Biochemist: The target is an HTH gntR-type domain-containing protein from Actinomycetes.

Target sequence: MMLSVDPRSAVPPFEQIRVQVLALIHSGALKPETRLPTVRKLAADLGLAPNTVARAYRELELNGAIETRGRHGTFVSAHDDPVHRQAQKAAEEYAHQIRTLGLGYQDAHAFLTTAFGVKAPSLPIDESGERAERLIHG

Starting binder sequence: MSESRYDAYILIFAQRGANLVRMAGGSEEEQRRAYRRIAERLRGVPNDDDRLLRAAASYLRELREELRRQ

Co-folded model of the target and the binder:
Amino acid sequence: MMLSVDPRSAVPPFEQIRVQVLALIHSGALKPETRLPTVRKLAADLGLAPNTVARAYRELELNGAIETRGRHGTFVSAHDDPVHRQAQKAAEEYAHQIRTLGLGYQDAHAFLTTAFGVKAPSLPIDESGERAERLIHG
Amino acid sequence: MSESRYDAYILIFAQRGANLVRMAGGSEEEQRRAYRRIAERLRGVPNDDDRLLRAAASYLRELREELRRQ
Repeated sequence: MMLSVDPRSAVPPFEQIRVQVLALIHSGALKPETRLPTVRKLAADLGLAPNTVARAYRELELNGAIETRGRHGTFVSAHDDPVHRQAQKAAEEYAHQIRTLGLGYQDAHAFLTTAFGVKAPSLPIDESGERAERLIHG
Repeated sequence: MSESRYDAYILIFAQRGANLVRMAGGSEEEQRRAYRRIAERLRGVPNDDDRLLRAAASYLRELREELRRQ
């Protein structure tokens, strides 16, 4: 794993490490279950204080992109792609809001389809108002 | 984010592209070309760190696949 850190950048070194590791994971350069260097080794390789690298690793772990497995070291998460984690969180928040409005899964799906500019899913044939009427009465 | 942080993120990701080319044995000129290509494409992305990261990862994936076919 080759990283670059510019100490003169407007971006702090720990953040430079964090975004580069995320880019490596999301681009497929670091596969799930890949073992990362130890904090001490990476810090030595980059000429940085160990605490700087440790902070980057902690934030990556909090994000779910990497996980510590005790004595075995630190690994890229097998099922925890940060983009998918963020997408999953957004989906959960959306589902909660839809339920708060008294709406269901079919409504949620239809709204997403419209928001993405995709053809709405086939709904039961009923423009007579029965289902639309139920949606209006909260 | 500030415009200076936006520019700094672009340079970080462009340098990642140059590093990929270097690790694949590419010349200095090939490295600079990858750097400029990624930087130019990222300047078209909104100033949002999440969008920038996603775009950068996509462009780096494309570059990685191109280098693999060589």

Structural biologist: Every structure and outcome here is predicted by computation, and none is measured.

Biochemist: What does F13P do to the binder?

Structural biologist: The modelled interface deteriorates sharply. Phe13, in the binder's first helix, rests against the target's Val19 and Ala23, and with proline there the binder has no reliable placement. Proline removes the aromatic ring and cannot donate a helical backbone hydrogen bond, so both packing and helix probably suffer. The starting design remains the current lead.

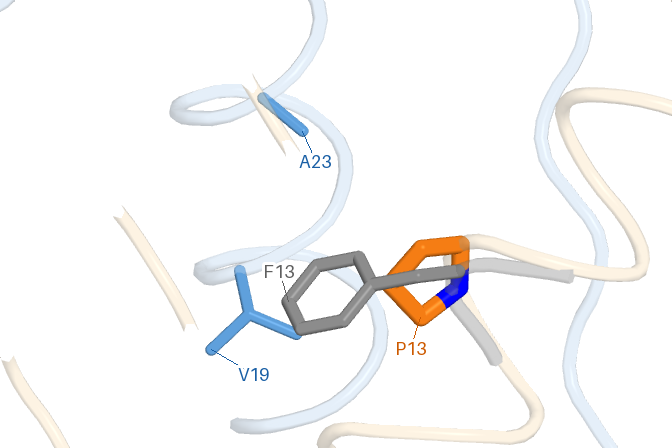
F13P is overlaid on the earlier pose near target Val19 and Ala23, with the old side chain gray, the new one orange and target residues blue. Throughout, dashed lines are the polar contacts of just the one model drawn; the text counts only contacts that most of the models share.

Biochemist: And I12A, next door?

Structural biologist: It is computed to be strongly unfavorable. Binder Ile12 lies against the target's Val11, Gln16 and Gln20, whereas the alanine variant cannot be docked with confidence. A methyl group is probably too small to fill that space.

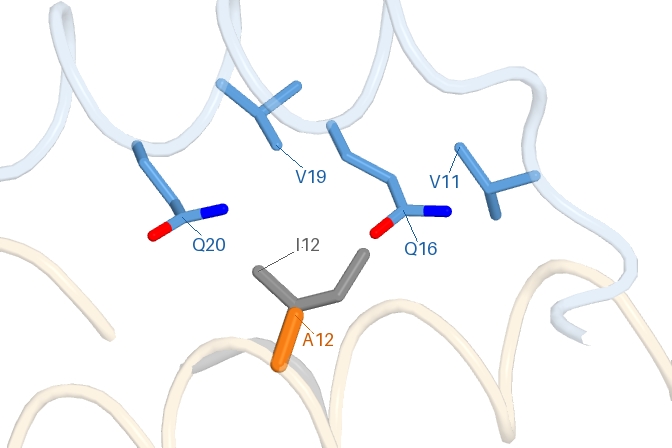
I12A is overlaid on the earlier pose beside target Val11, Gln16, Val19 and Gln20.

Biochemist: How does L11R fare?

Structural biologist: The modelled interface improves greatly, and this variant becomes the current lead. Neither leucine nor arginine at this first-helix position keeps a consistent contact with the target. Elsewhere, binder Arg16 gains a hydrogen bond to target Gln20, while binder Asp49 comes near the similarly charged target Glu15. The benefit may be indirect, since the contacts do not readily explain its size.

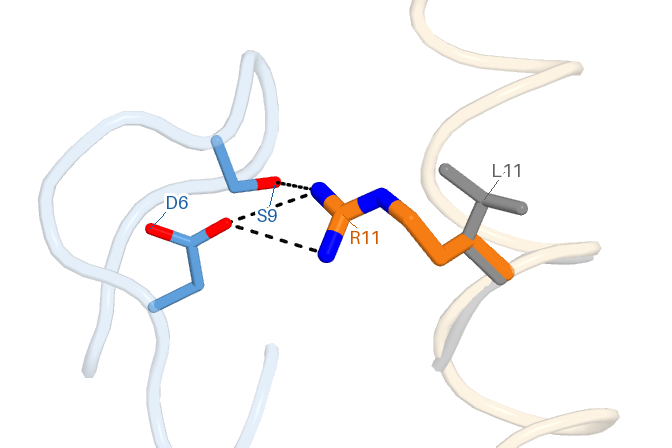
L11R is shown with target Asp6 and Ser9.

Biochemist: With Arg11 in place, what about Y9F?

Structural biologist: That substitution is computed to be highly unfavorable. Tyr9, on the binder's first helix, touches target Val11 and Val19 and hydrogen-bonds to Glu15. Phenylalanine still meets those residues but has no hydroxyl to offer the carboxylate, which suggests that the hydrogen bond matters.

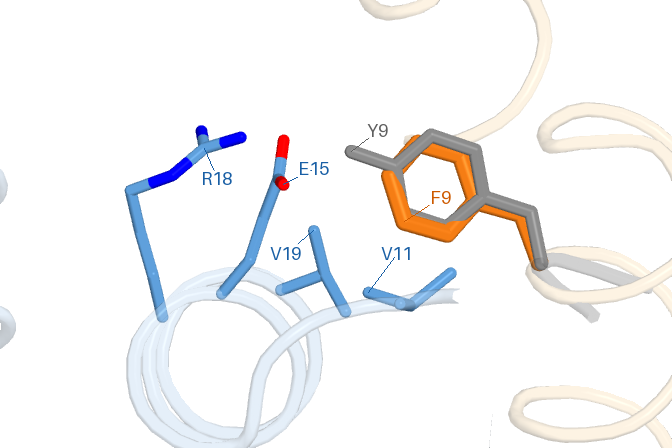
Y9F appears among target Val11, Glu15, Arg18 and Val19.

Biochemist: What happens with A8M?

Structural biologist: The modelled interface deteriorates badly. Ala8 in the binder's first helix contacts target Val11; methionine also reaches Glu15, Gln16 and Val19, and the binder shifts. Its Arg5 gains packing with target Glu15, its Tyr9 a hydrogen bond to Arg18, and its Ile12 contact with Val19. However, Tyr9 and Ile12 both leave target Val11, and Ile12 also leaves Gln16. The longer side chain seems to displace its neighbors from a better arrangement.

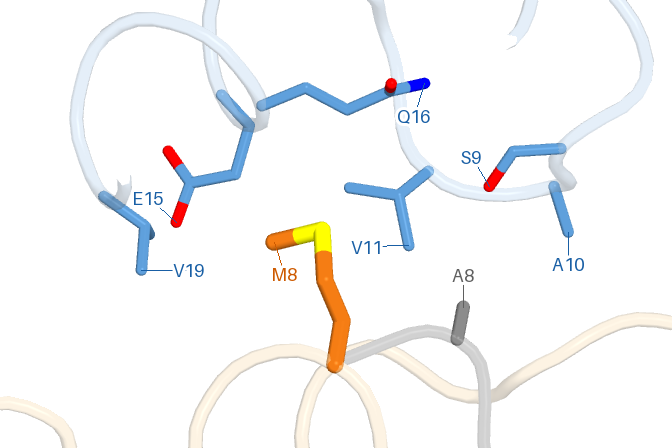
A8M is drawn with target Ser9, Ala10, Val11, Glu15, Gln16 and Val19.

Biochemist: What does L53Y do in the binder's third helix?

Structural biologist: It is computed to be very unfavorable. Binder Leu53 sits against target Leu22 and Ala23, and tyrosine leaves the complex without a dependable arrangement. This nonpolar patch may not accommodate a long, rigid ring with a polar tip.

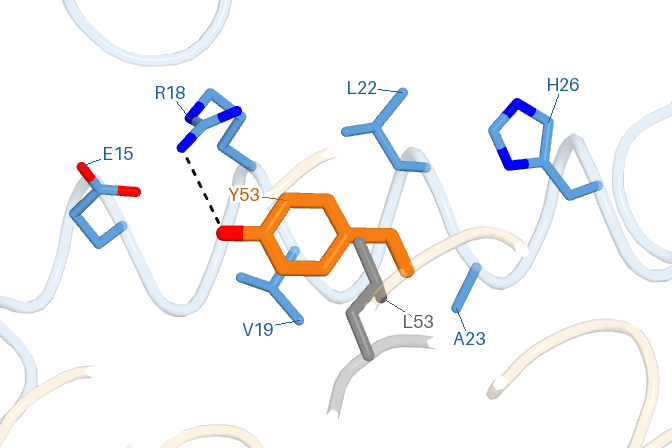
L53Y is shown near target Glu15, Arg18, Val19, Leu22, Ala23 and His26.

Biochemist: And L60I, farther along that helix?

Structural biologist: The modelled interface deteriorates severely. Binder Leu60 only grazes target Ala23 and Ser27, yet the isoleucine variant has no trustworthy docking. Branching close to the backbone could disturb the helix or its packing, but such light contacts do not explain the result.

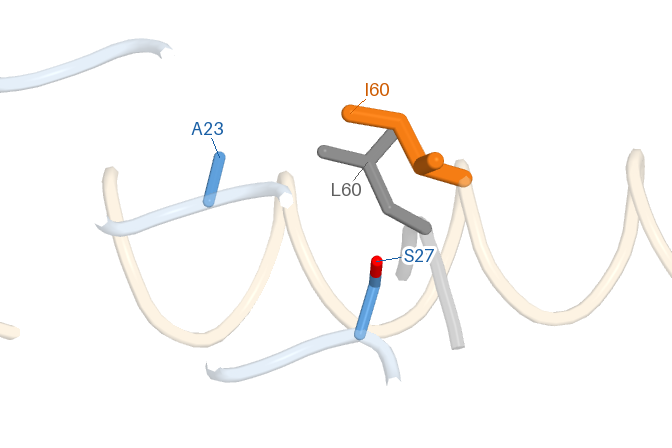
L60I appears beside target Ala23 and Ser27.

Biochemist: What about a ring there, with L60F?

Structural biologist: This too is computed to be strongly unfavorable. Phenylalanine presses more fully on target Ala23 than leucine does, but binder Phe13 loses its own contact with Ala23, and binder Arg16 loses its hydrogen bond and packing with target Gln20. The ring appears to gain its place at the first helix's expense.

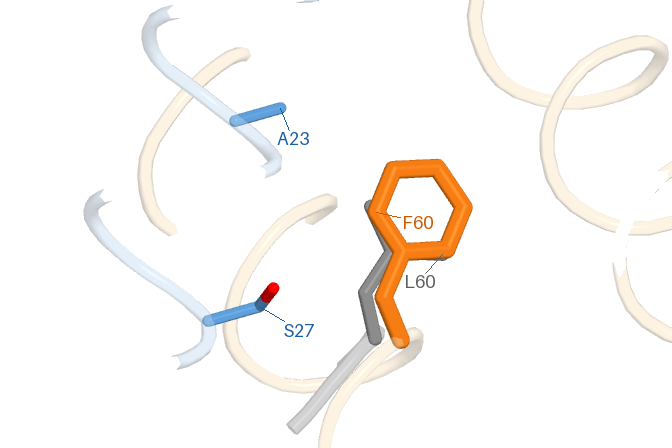
L60F is drawn with target Ala23 and Ser27.

Biochemist: Back in the first helix, how does R5L compare?

Structural biologist: The modelled interface deteriorates greatly. Binder Arg5 forms a salt bridge with target Glu15, while leucine lies against target Val11 instead. The cost could come from losing the charge pair or from putting a bulky nonpolar group beside Val11; this variant alone cannot separate them.

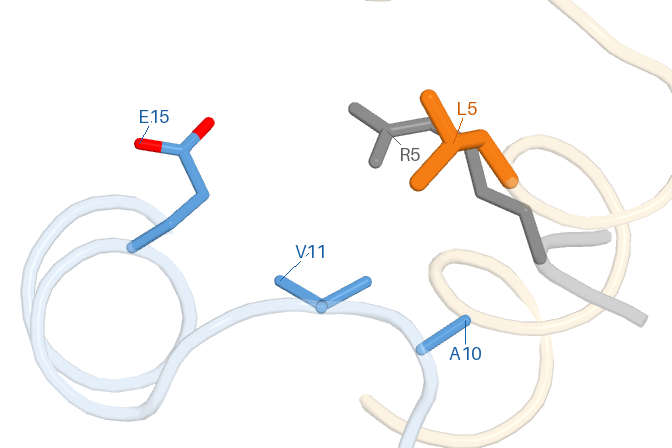
R5L is shown with target Ala10, Val11 and Glu15.

Biochemist: What is the prediction for F13V?

Structural biologist: It is computed to be highly unfavorable. The binder's ring no longer covers target Val19 and Ala23, and no convincing complex emerges. Valine is nonpolar but short, and a poor helix former. Together with proline, it suggests that this position needs a large hydrophobic residue that sits comfortably in a helix.

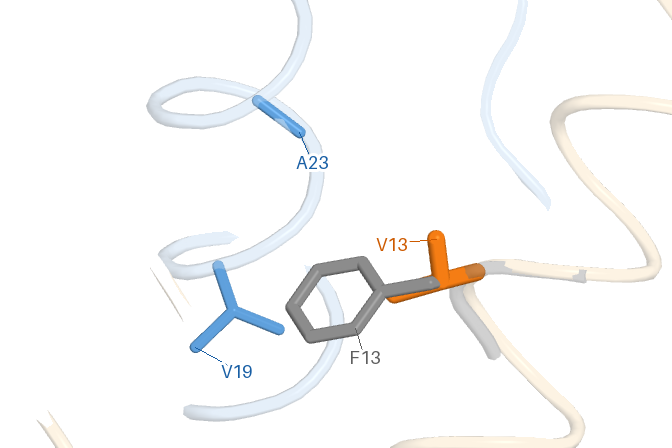
F13V is overlaid on the earlier pose next to target Val19 and Ala23.

Biochemist: And L53Q?

Structural biologist: Again the modelled interface deteriorates sharply. With glutamine replacing the leucine that meets target Leu22 and Ala23, the binder's position becomes uncertain. Glutamine and tyrosine differ in shape but both bring polar groups, so the patch probably prefers a plain hydrocarbon side chain.

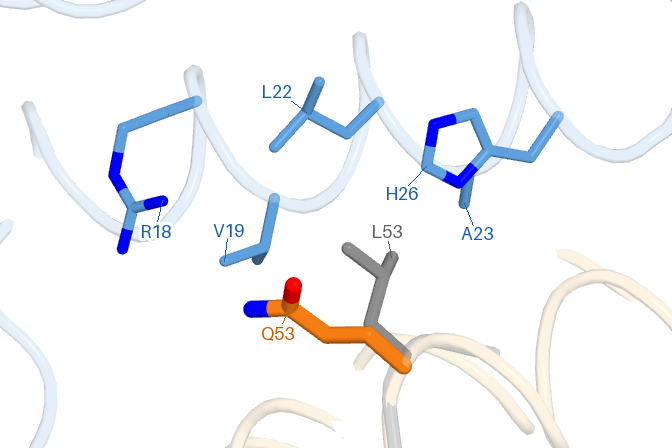
L53Q is overlaid on the earlier pose with target Arg18, Val19, Leu22, Ala23 and His26.

Biochemist: How does Y9T turn out?

Structural biologist: The substitution is computed to be very unfavorable. Binder Tyr9 spans target Val11 and Val19 while bonding to Glu15; with threonine, the prediction offers no reliable binding mode. Threonine has a hydroxyl but presumably cannot reach far enough. Taken with Y9F, this points to a need for ring and hydroxyl together.

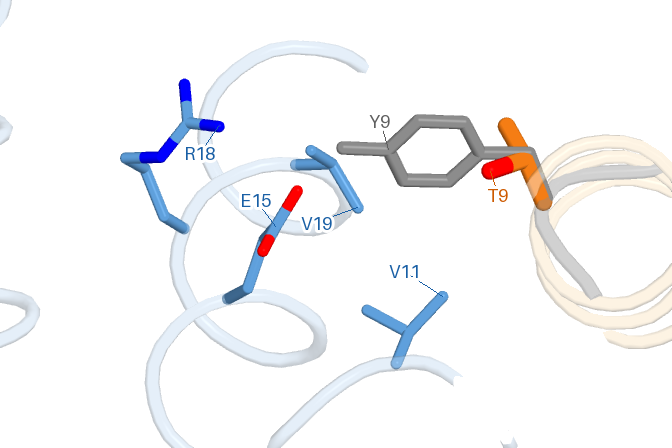
Y9T is overlaid on the earlier pose among target Val11, Glu15, Arg18 and Val19.

Biochemist: What about S4E, near the start of the first helix?

Structural biologist: It is computed to be favorable, so Glu4 joins Arg11 in the current lead. Serine only brushes target Ala10, whereas the longer glutamate settles against it. Binder Ile12 gains contact with target Val19, and binder Asp49 is no longer close to target Glu15, though binder Arg22 loses contact with target Met2. Fuller packing and less charge repulsion may both contribute.

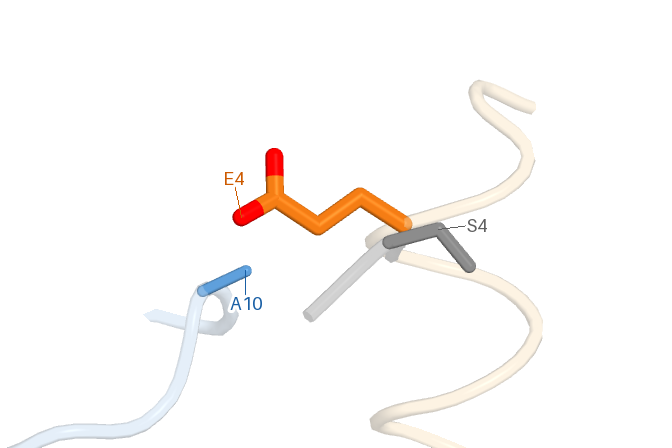
S4E appears beside target Ala10.

Biochemist: On that background, what does I12M do?

Structural biologist: The modelled interface deteriorates steeply. Methionine keeps isoleucine's contacts with target Gln16, Val19 and Gln20 but loses Val11. Given the alanine result as well, being nonpolar seems insufficient here; isoleucine's branched shape probably fills the site better than a flexible, unbranched chain.

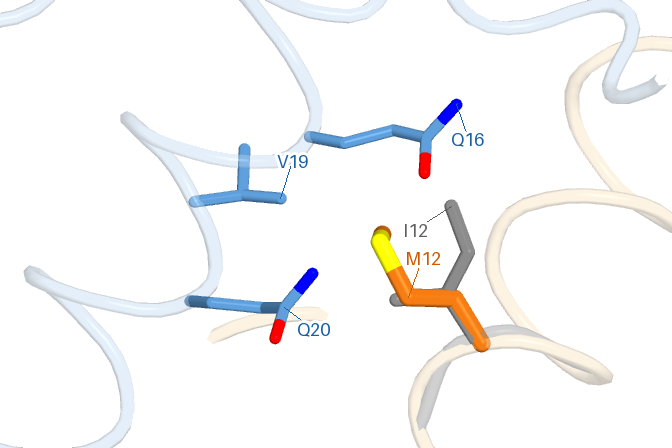
I12M is shown with target Gln16, Val19 and Gln20, the old binder overlaid on the new pose.

Biochemist: And L60Y?

Structural biologist: It is computed to be strongly unfavorable. Tyrosine turns leucine's glancing approach to target Ala23 and Ser27 into firm contact, while binder Ile12 loses target Val19. Isoleucine, phenylalanine and tyrosine all fare poorly, so leucine's particular shape may help seat the helices, and extra contact here does not compensate.

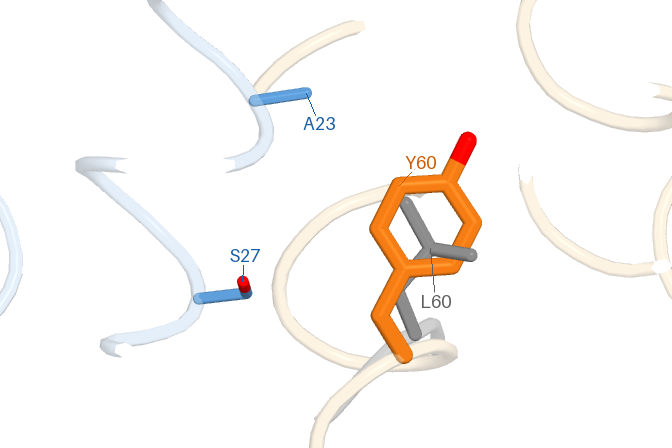
L60Y is shown with target Ala23 and Ser27, the old binder overlaid on the new pose.

Biochemist: What comes of R16V?

Structural biologist: The modelled interface improves, and Val16 is carried into the current lead. Arg16, in the binder's first helix, hydrogen-bonds to the target's Met2 backbone and to Gln20, which it also lies against. Valine gives up those bonds, keeps touching Gln20 and adds target Leu24. Binder Asn19 now bonds to the Met2 backbone and binder Leu20 meets Met2 and Leu24, although binder Ile12 loses target Val19. The smaller side chain plausibly lets this stretch of helix close against a nonpolar surface.

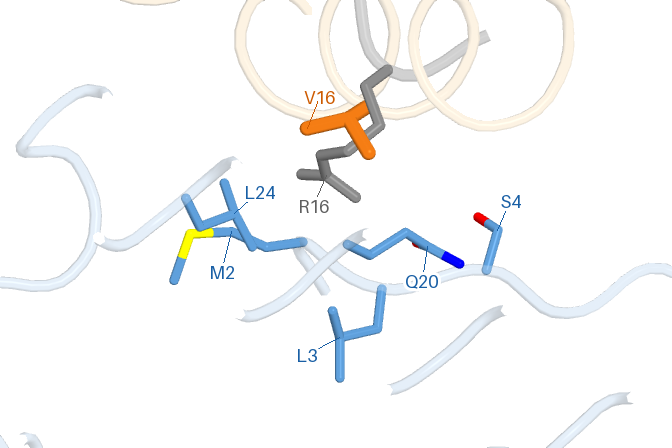
R16V is drawn with target Met2, Leu3, Ser4, Gln20 and Leu24.

Biochemist: How does R5A compare?

Structural biologist: The modelled interface scores out essentially unchanged, and the current lead keeps Arg5. Alanine gives up the salt bridge to target Glu15 and just skims target Val11. The bridge therefore looks dispensable, and the R5L penalty more likely reflects leucine's bulk, though the two substitutions sit in different backgrounds.

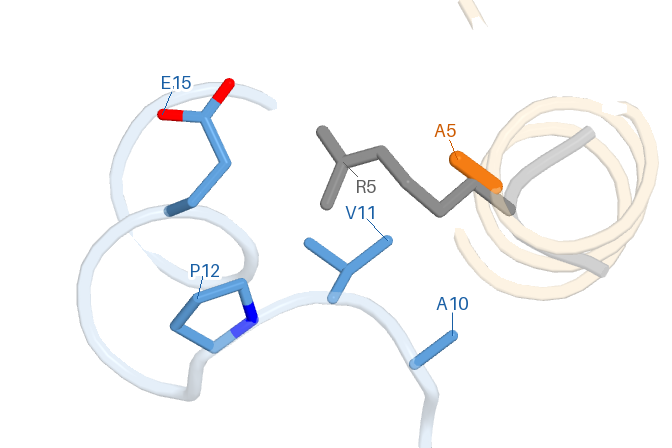
R5A appears with target Ala10, Val11, Pro12 and Glu15.

Biochemist: Which design ranks highest overall?

Structural biologist: The variant carrying S4E, L11R and R16V. It is computed to be far more favorable than the start, and its interface is predicted with confidence.

Its sequence: MSEERYDAYIRIFAQVGANLVRMAGGSEEEQRRAYRRIAERLRGVPNDDDRLLRAAASYLRELREELRRQ

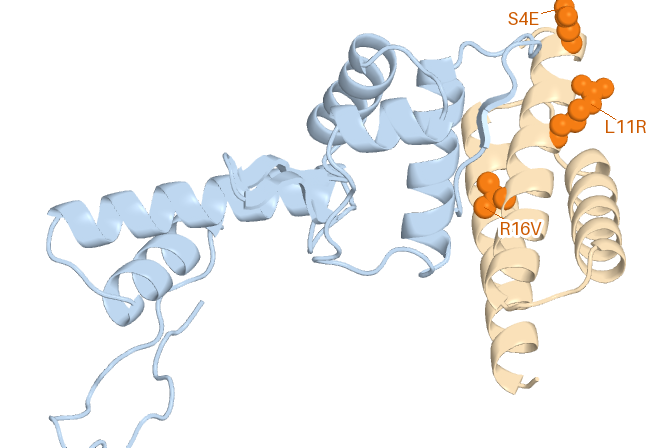
The whole final complex is shown with the target pale blue, the binder pale orange and the side chains changed by S4E, L11R and R16V as orange spheres.

Biochemist: So what does this target want from a binder?

Structural biologist: The predictions favor closely fitted, mostly nonpolar side chains along the target helix from Glu15 to Ser27. On the binder's first helix, that means tyrosine at position 9 to cover target Val11 and Val19 and bond to Glu15, isoleucine at 12 against Val11, Gln16 and Gln20, and phenylalanine at 13 over Val19 and Ala23. On the third helix, they favor leucine at 53 and 60, around target Ala23.

They also prefer a compact valine at binder position 16, with binder Asn19 and Leu20 engaging target Met2. Glutamate is favored at 4, against target Ala10, and arginine at 11, for reasons the contacts leave unclear. Position 5 accepts arginine or alanine.

They disfavor leucine at binder position 5, methionine at 8, loss of the ring or hydroxyl at 9, a shortened or unbranched chain at 12, proline or valine at 13, polar groups at 53, and isoleucine or aromatic rings at 60. In these models, a substitution that adds contacts of its own can still do harm when its neighbors lose theirs.